# Nanobody changes against a MarR family regulator

The binder, a nanobody, covered a surface of helices and adjoining loops on a MarR family DNA-binding transcriptional regulator from *Pseudarcicella hirudinis*. All structures and outcomes were computed, and none was tested experimentally.

Target: MTEDLKQKLMEFKSHRNKLMGRLLNKSYRYMSELANEYLSSLGYDGFKVGHLILLVNLDLDGTTNNELAKRANVTKQAMSKMVKELVEYGFIETAKHPKDARATIVTLTQAGGQFILDWKGCSLYIDKKIGEILGQEKLSVLKDILEELVTEVEAQGNNRPKFANDMQMVVKGNS

Starting nanobody: QVQLVESGGGLVQPGRSLRLSCAASGYSSIIMVAAWYRQAPGKQRELVASILNPVRIDYADSVKGRFTISRDNGKNTVYLQMNSLKPEDTAVYYCNVAAKAYWGQGTQVTVSS

A model of the two together, with the target as the first chain:
């Protein structure tokens, strides 16, 4: 590695704390820790909070693996791994699609439904803890700004520029 | 592959106790959802006890106060403590993990004089 490249890398690292991707990733990690704390208090020790993204995107009638991956914005392989782990927890089950043998339908079990109900207060717990840090007004503004960003990006759909990943340092959701 | 092995069954006199164990091997996750079912000769399989977490435990009315389900995730094992056994508890007991996804082979419990 050249000395010029080393110097440029050191300058990047010194300003890294204000990068939006880094701030959002650290904030998400903190929120994941709060979710783990909440779920542990309900007796769900060992549940991987990063797998909640599957459950929140699952229709009560069932959802295909491919549609779940699309909704969660993860690869089909990543979603398949989450499905296998949640089947082992007993929160979901799978079946072949009746009209498309290439498709797998994921459905919620009774235990999975009860887990979602027990988890329902998790977002309120997270909001409470973050509100204690920022105050309710700042928290409300933060949520409004994030909602606007997500809504505008989703409205762009297939029209947005296609980048492999806008963040070079892809930070995986925790698993 | 996942294998569930039940143990602890046998022949006992009324009023005695047994502890059934269900050890999971080849299981890559922790045991979250677990249950014990039983089937007496000529009857349908019935739920005996289920556990989702320490505060969400369900028992059949016929065993409440006498049976206790538990799990030890350090050992990937599910237990059924059966106290004050009665002749009507005679059945094959089945371990179930992951909401009916995995079943053990069954262990016979016979309560008789």

Numbering is sequential along each chain, with no antibody scheme applied. Initially, CDR1 lay against target Y44, F47, Y89 and F91 and hydrogen-bonded to E88. CDR2 spanned target L42 to Y44, Q114 and D118, while CDR3 touched E88, G90 and T109. Each round modified the best design so far, called the reference.

## N53->G

The predicted affinity class for N53->G was unaltered, and the change was not kept. In CDR2, asparagine had hydrogen-bonded to target Y44 and the L42 backbone, whereas glycine made no steady contact. Binder P54 gained contact with both residues, possibly compensating.

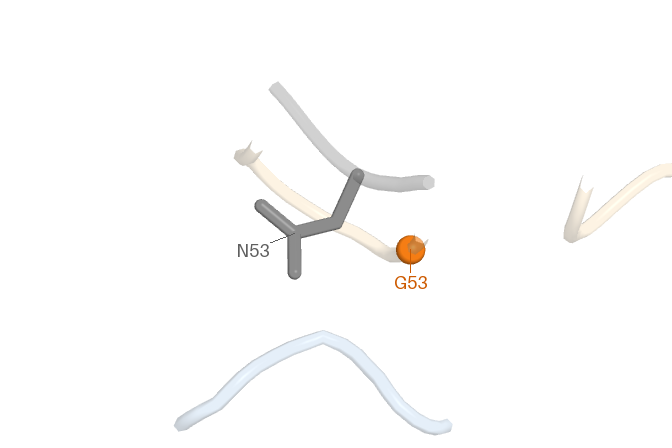
N53->G with the old binder overlaid on the new pose, in the close-up colours of gray for old, orange for new and blue for target residues, none being near enough to draw here. The close-ups each come from a single predicted structure, whose polar contacts are dashed; the description keeps to bonds found in a majority of the models.

## P54->K

In silico, P54->K left affinity level, so the starting design stayed. This CDR2 lysine retained proline's contact with target G43 and added a backbone hydrogen bond to L42, which proline cannot donate. Binder V33 lost its backbone bond to target Y89, perhaps cancelling the gain.

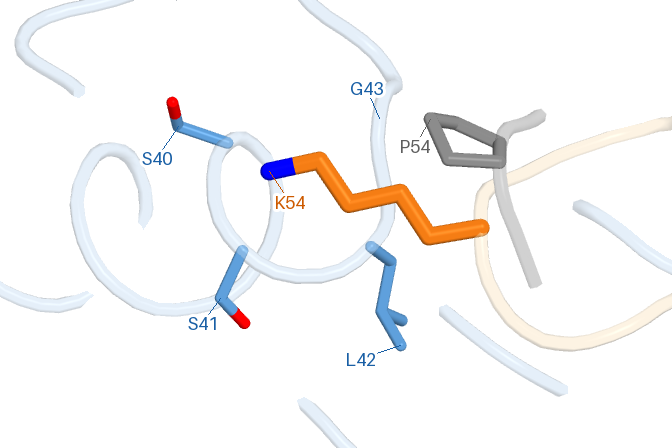
P54->K beside target S40, S41, L42 and G43.

## R56->N

With R56->N, binding was expected to decrease, and the change was dropped. The CDR2 arginine had rested against target Q114 and formed a salt bridge with D118. The variant could not be placed reliably; asparagine was probably too short to reach these partners.

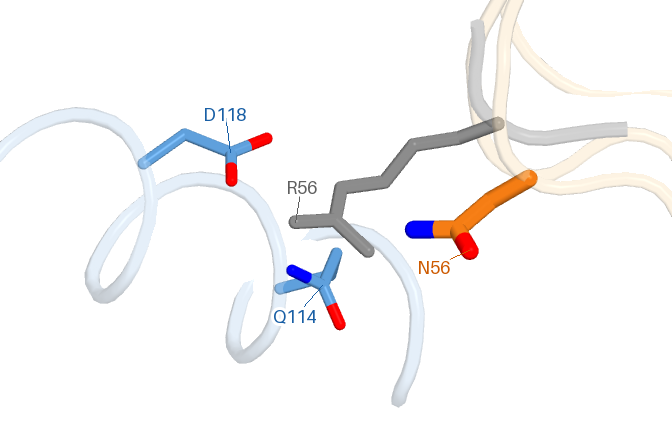
R56->N beside target Q114 and D118.

## S28->D

The predicted affinity class for S28->D held steady, as did the reference. In CDR1, a hydrogen bond to target E88 gave way to a salt bridge with K84. The new negative charge also lay near E88, so attraction and repulsion may have balanced.

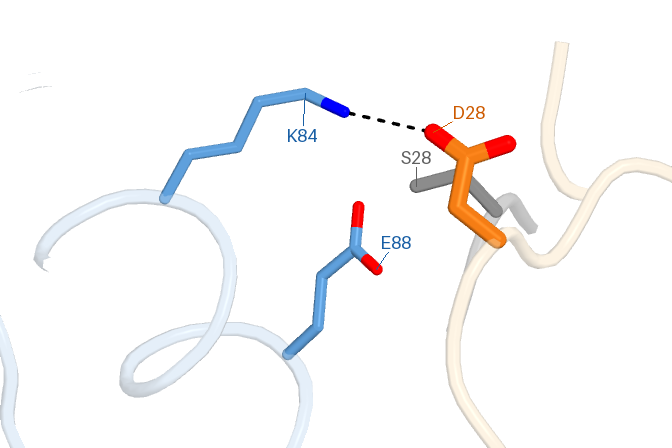
S28->D beside target K84 and E88.

## I30->H/A98->Q

Modelling indicated that I30->H/A98->Q would lower affinity, and neither change was kept. I30 in CDR1 had touched target G46, and A98 in CDR3 had touched E88. No dependable pose emerged. Either polar replacement might have fitted poorly, but their effects could not be separated.

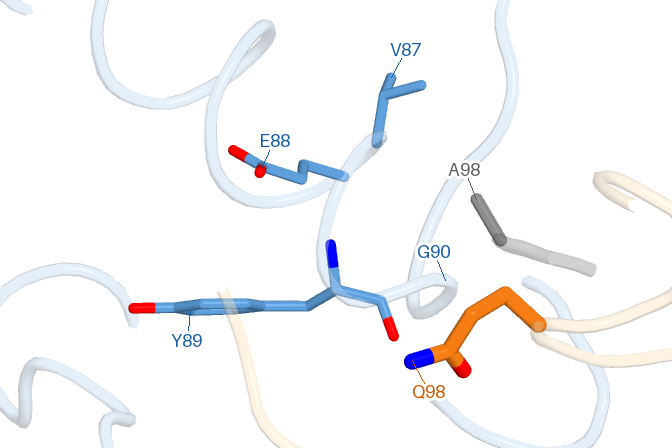
A98->Q beside target V87, E88, Y89 and G90.

## M32->F/P54->K/R56->Y

Binding of the M32->F/P54->K/R56->Y variant was expected to increase, and it became the reference. In CDR1, F32 kept methionine's contacts with target Y44, F47, Y89 and F91 and extended to D45 and G46, consistent with a ring suiting this aromatic cluster. K54 again bonded to the target L42 backbone. Y56 replaced the salt bridge with hydrogen bonds to target Q114 and D118. No change could be credited individually, although K54 alone had been neutral.

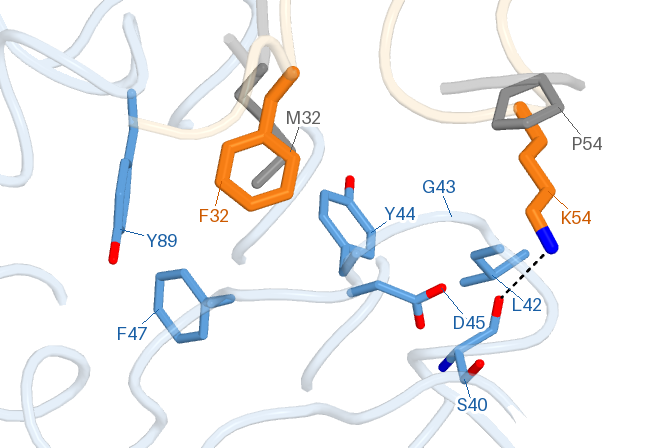
M32->F and P54->K beside target S40, L42, G43, Y44, D45, F47 and Y89.

## F32->W/L52->V

The predicted affinity class for F32->W/L52->V was compromised, and the pair was discarded. Tryptophan stayed against the target's aromatic cluster but lost D45. In CDR2, the shorter valine kept target A111 but lost Q114. An oversized ring, reduced reach or both could have been responsible.

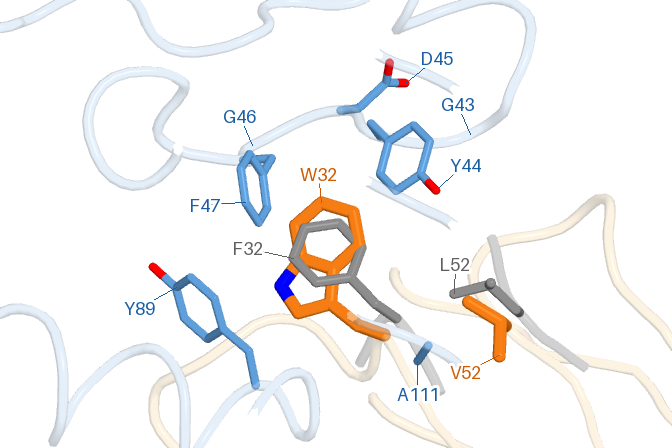
F32->W and L52->V beside target G43, Y44, D45, G46, F47, Y89 and A111.

## I30->G/N53->G

In silico, I30->G/N53->G raised affinity greatly, and this variant became the reference. I30 had only grazed target D45 and G46, and G30 made no steady contact. G53 gave up the hydrogen bonds to target L42 and Y44, while binder Y27 regained contact with target E88 and binder L52 with Y44. The glycines may have let the loops settle. Since N53->G alone had been neutral in the starting design, the gain probably depended on G30 or the new background.

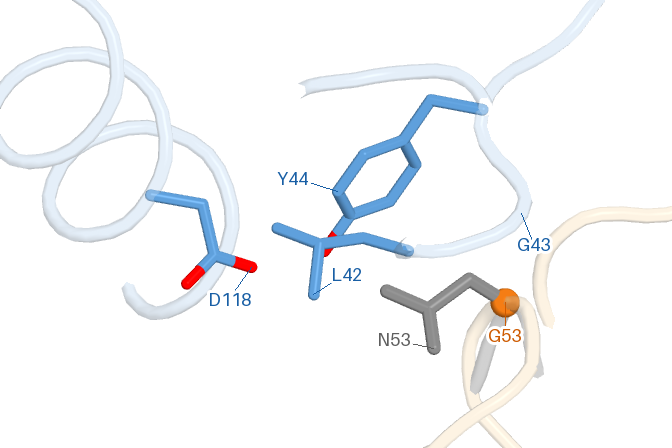
N53->G beside target L42, G43, Y44 and D118.

## Y27->L/G53->S/K54->I

With Y27->L/G53->S/K54->I, binding was expected to fall sharply, so the reference stood. In CDR1, leucine lost tyrosine's hydrogen bond to the target E88 backbone. S53 bonded to the target L42 backbone, and I54 added contact with S41. Elsewhere, binder S29 lost a hydrogen bond to target E88, and binder L52 left Y44. The local gains may have displaced neighbours, but no single cause was isolated.

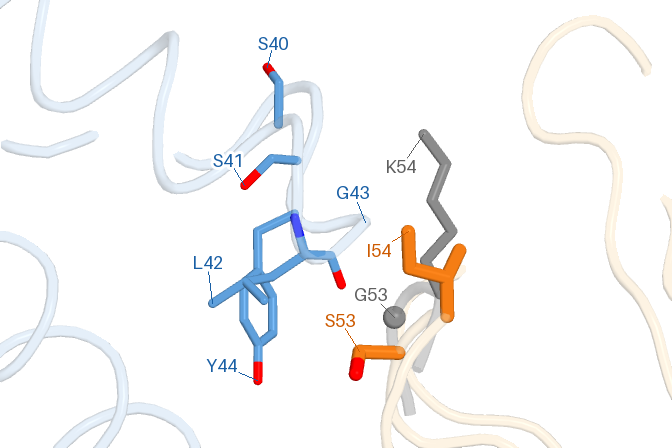
K54->I and G53->S beside target S40, S41, L42, G43 and Y44.

## V55->A/A99->M

The predicted affinity class for V55->A/A99->M was severely compromised, and both were dropped. Shortening V55 in CDR2 removed its hydrophobic contact with target L42. In CDR3, methionine kept target G90 and T109 and reached A111. Binder F32 lost target G46 and binder V33 lost F91, suggesting a disturbed central fit.

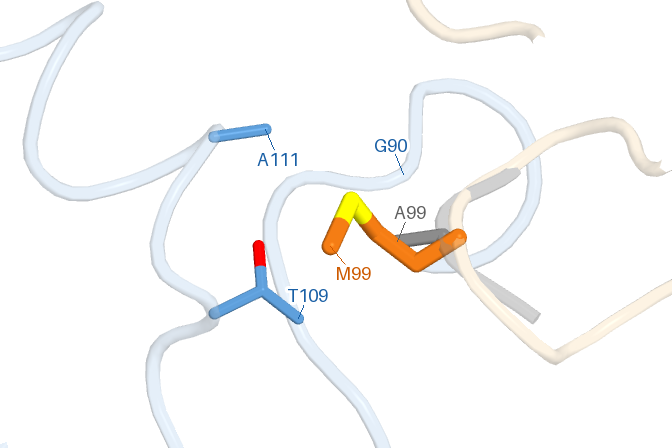
A99->M beside target G90, T109 and A111.

## F32->G

Modelling indicated that F32->G would lower affinity greatly, and it was not kept. Without the ring that had filled the target's aromatic cluster, no reliable pose was found. This single change pointed to F32 as a hydrophobic anchor.

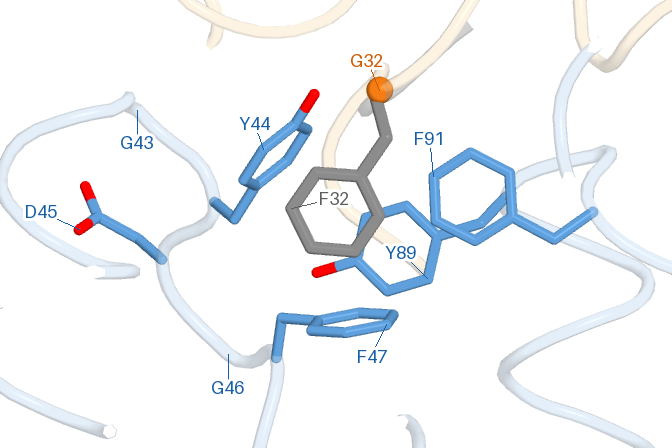
F32->G beside target G43, Y44, D45, G46, F47, Y89 and F91.

## K54->M/A99->Y

Binding of the K54->M/A99->Y variant was expected to decrease steeply, leaving the reference in place. K54 had lain along target L42 and G43, and A99 against G90 and T109. The complex could not be modelled with confidence. Tyrosine may have been too bulky for the alanine site, though methionine could also have contributed.

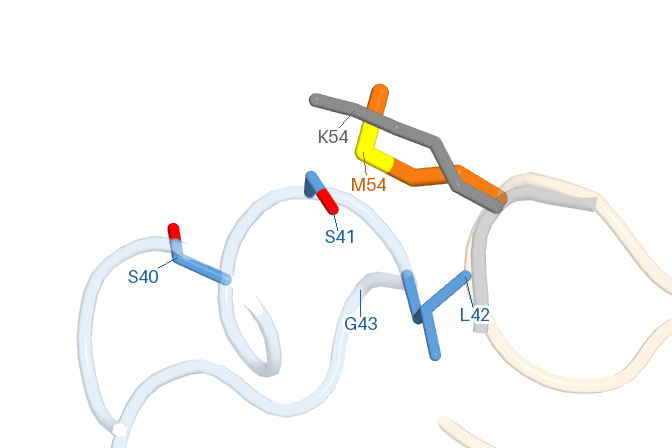
K54->M beside target S40, S41, L42 and G43.

## K54->M

The predicted affinity class for K54->M alone was compromised, and lysine stayed. Methionine preserved the backbone bond to target L42 and the contacts with L42 and G43, so local contacts did not explain the decline, although binder F32 lost target G46. The milder loss suggested that A99->Y had added to the previous one.

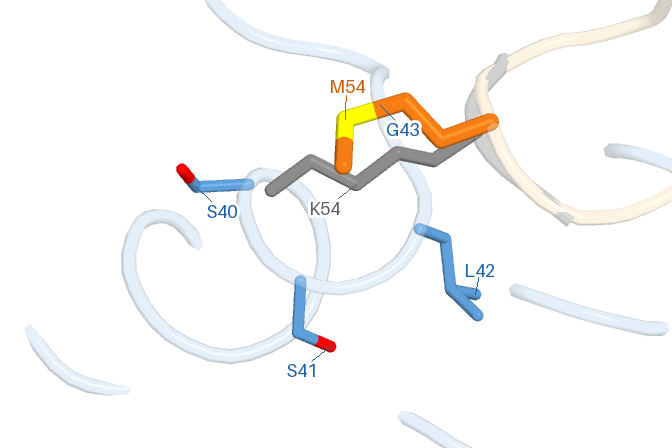
K54->M, made alone, beside target S40, S41, L42 and G43.

## Y27->W/K54->Q

In silico, Y27->W/K54->Q left affinity about the same, and the pair was not adopted. Tryptophan still touched target E88 but lost the hydrogen bond to its backbone. Glutamine retained the backbone bond to target L42 without lysine's other contacts. Neither tyrosine's hydroxyl nor lysine's charge appeared essential.

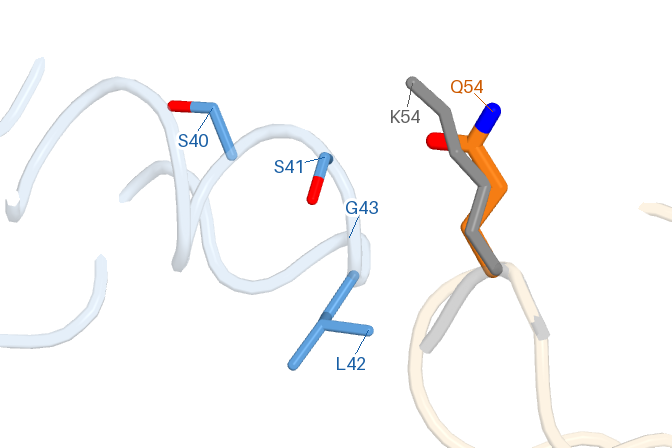
K54->Q beside target S40, S41, L42 and G43.

## F32->Q/Y56->I

With F32->Q/Y56->I, binding was expected to drop markedly, and both were discarded. No trustworthy pose remained. Glutamine presumably suited the target's aromatic cluster poorly, and isoleucine could not reproduce tyrosine's hydrogen bonds to target Q114 and D118. Their shares of the loss were unresolved.

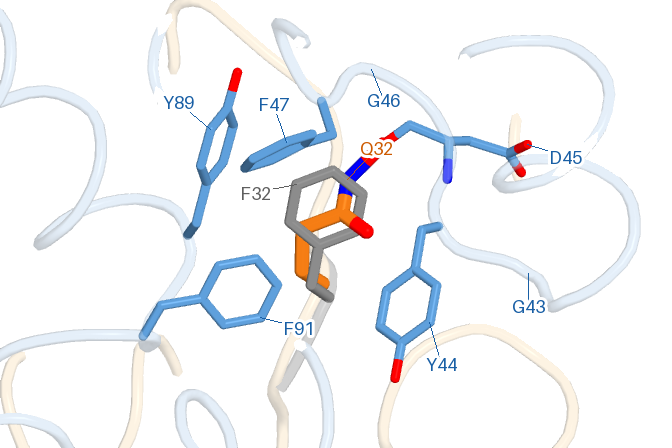
F32->Q beside target G43, Y44, D45, G46, F47, Y89 and F91.

## Y27->A

The predicted affinity class for Y27->A was improved, and the variant became the reference. Alanine gave up tyrosine's hydrogen bond and only brushed target E88. However, binder S28 and S29 gained backbone hydrogen bonds to E88, and S29 reached target E85. Removing bulk may have let the serines approach more closely.

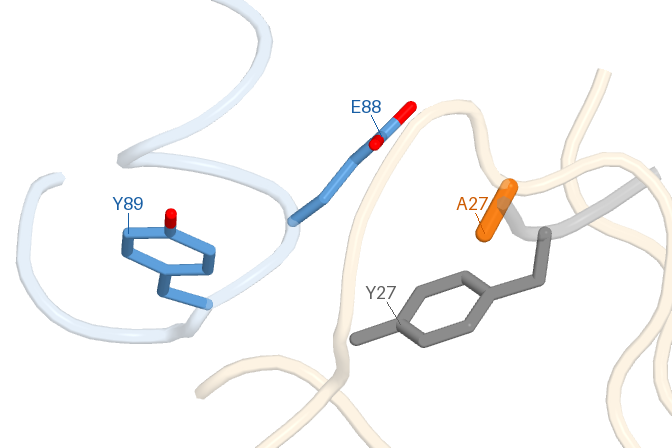
Y27->A beside target E88 and Y89.

## Y56->F

Modelling indicated that Y56->F would lower affinity greatly, so tyrosine was retained. Phenylalanine still lay against target Q114 and D118 but lacked the hydroxyl to bond with them. Binder V55 lost target L42, and binder F32 lost G46 and its backbone bond to Y89. The hydroxyl thus appeared to steady the wider interface.

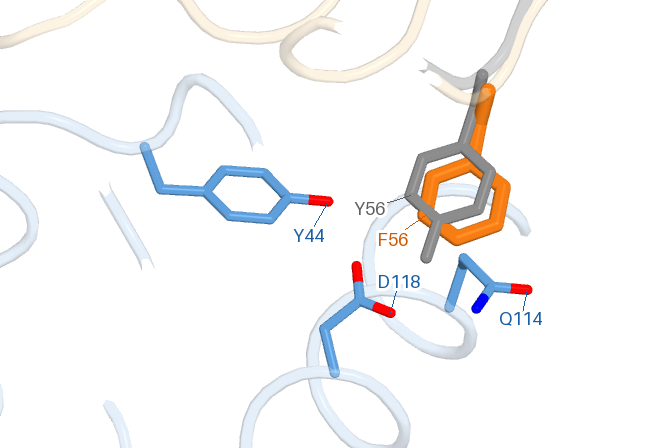
Y56->F beside target Y44, Q114 and D118.

## What the predictions favored

The best design carried Y27->A/I30->G/M32->F/N53->G/P54->K/R56->Y. It was predicted to bind far better than the starting nanobody, with a confidently modelled interface.

Final nanobody: QVQLVESGGGLVQPGRSLRLSCAASGASSGIFVAAWYRQAPGKQRELVASILGKVYIDYADSVKGRFTISRDNGKNTVYLQMNSLKPEDTAVYYCNVAAKAYWGQGTQVTVSS

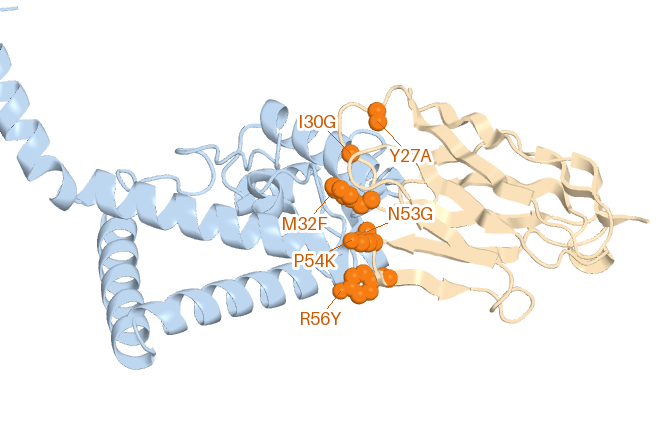
The final complex, with the target pale blue, the binder pale orange and the side chains that differ from the start as orange spheres.

The predictions favored a hydrophobic anchor at binder position 32, with phenylalanine against target Y44, F47, Y89 and F91. At binder position 56, they favored a long side chain able to hydrogen-bond with target Q114 and D118, notably tyrosine. Binder S28 and S29 held target E88, and binder K54 bonded to the L42 backbone. Binder V33, L52 and V55 supplied nonpolar contact, while framework R71 and N73 bonded to the target's S40 to D45 stretch.

Small residues were favored at binder position 27 and, as a pair, at 30 and 53. The predictions argued against glycine at 32, asparagine or phenylalanine at 56, and methionine at 54. On evidence from combined changes only, they also discouraged enlarging A98 or A99 and shortening L52 or V55.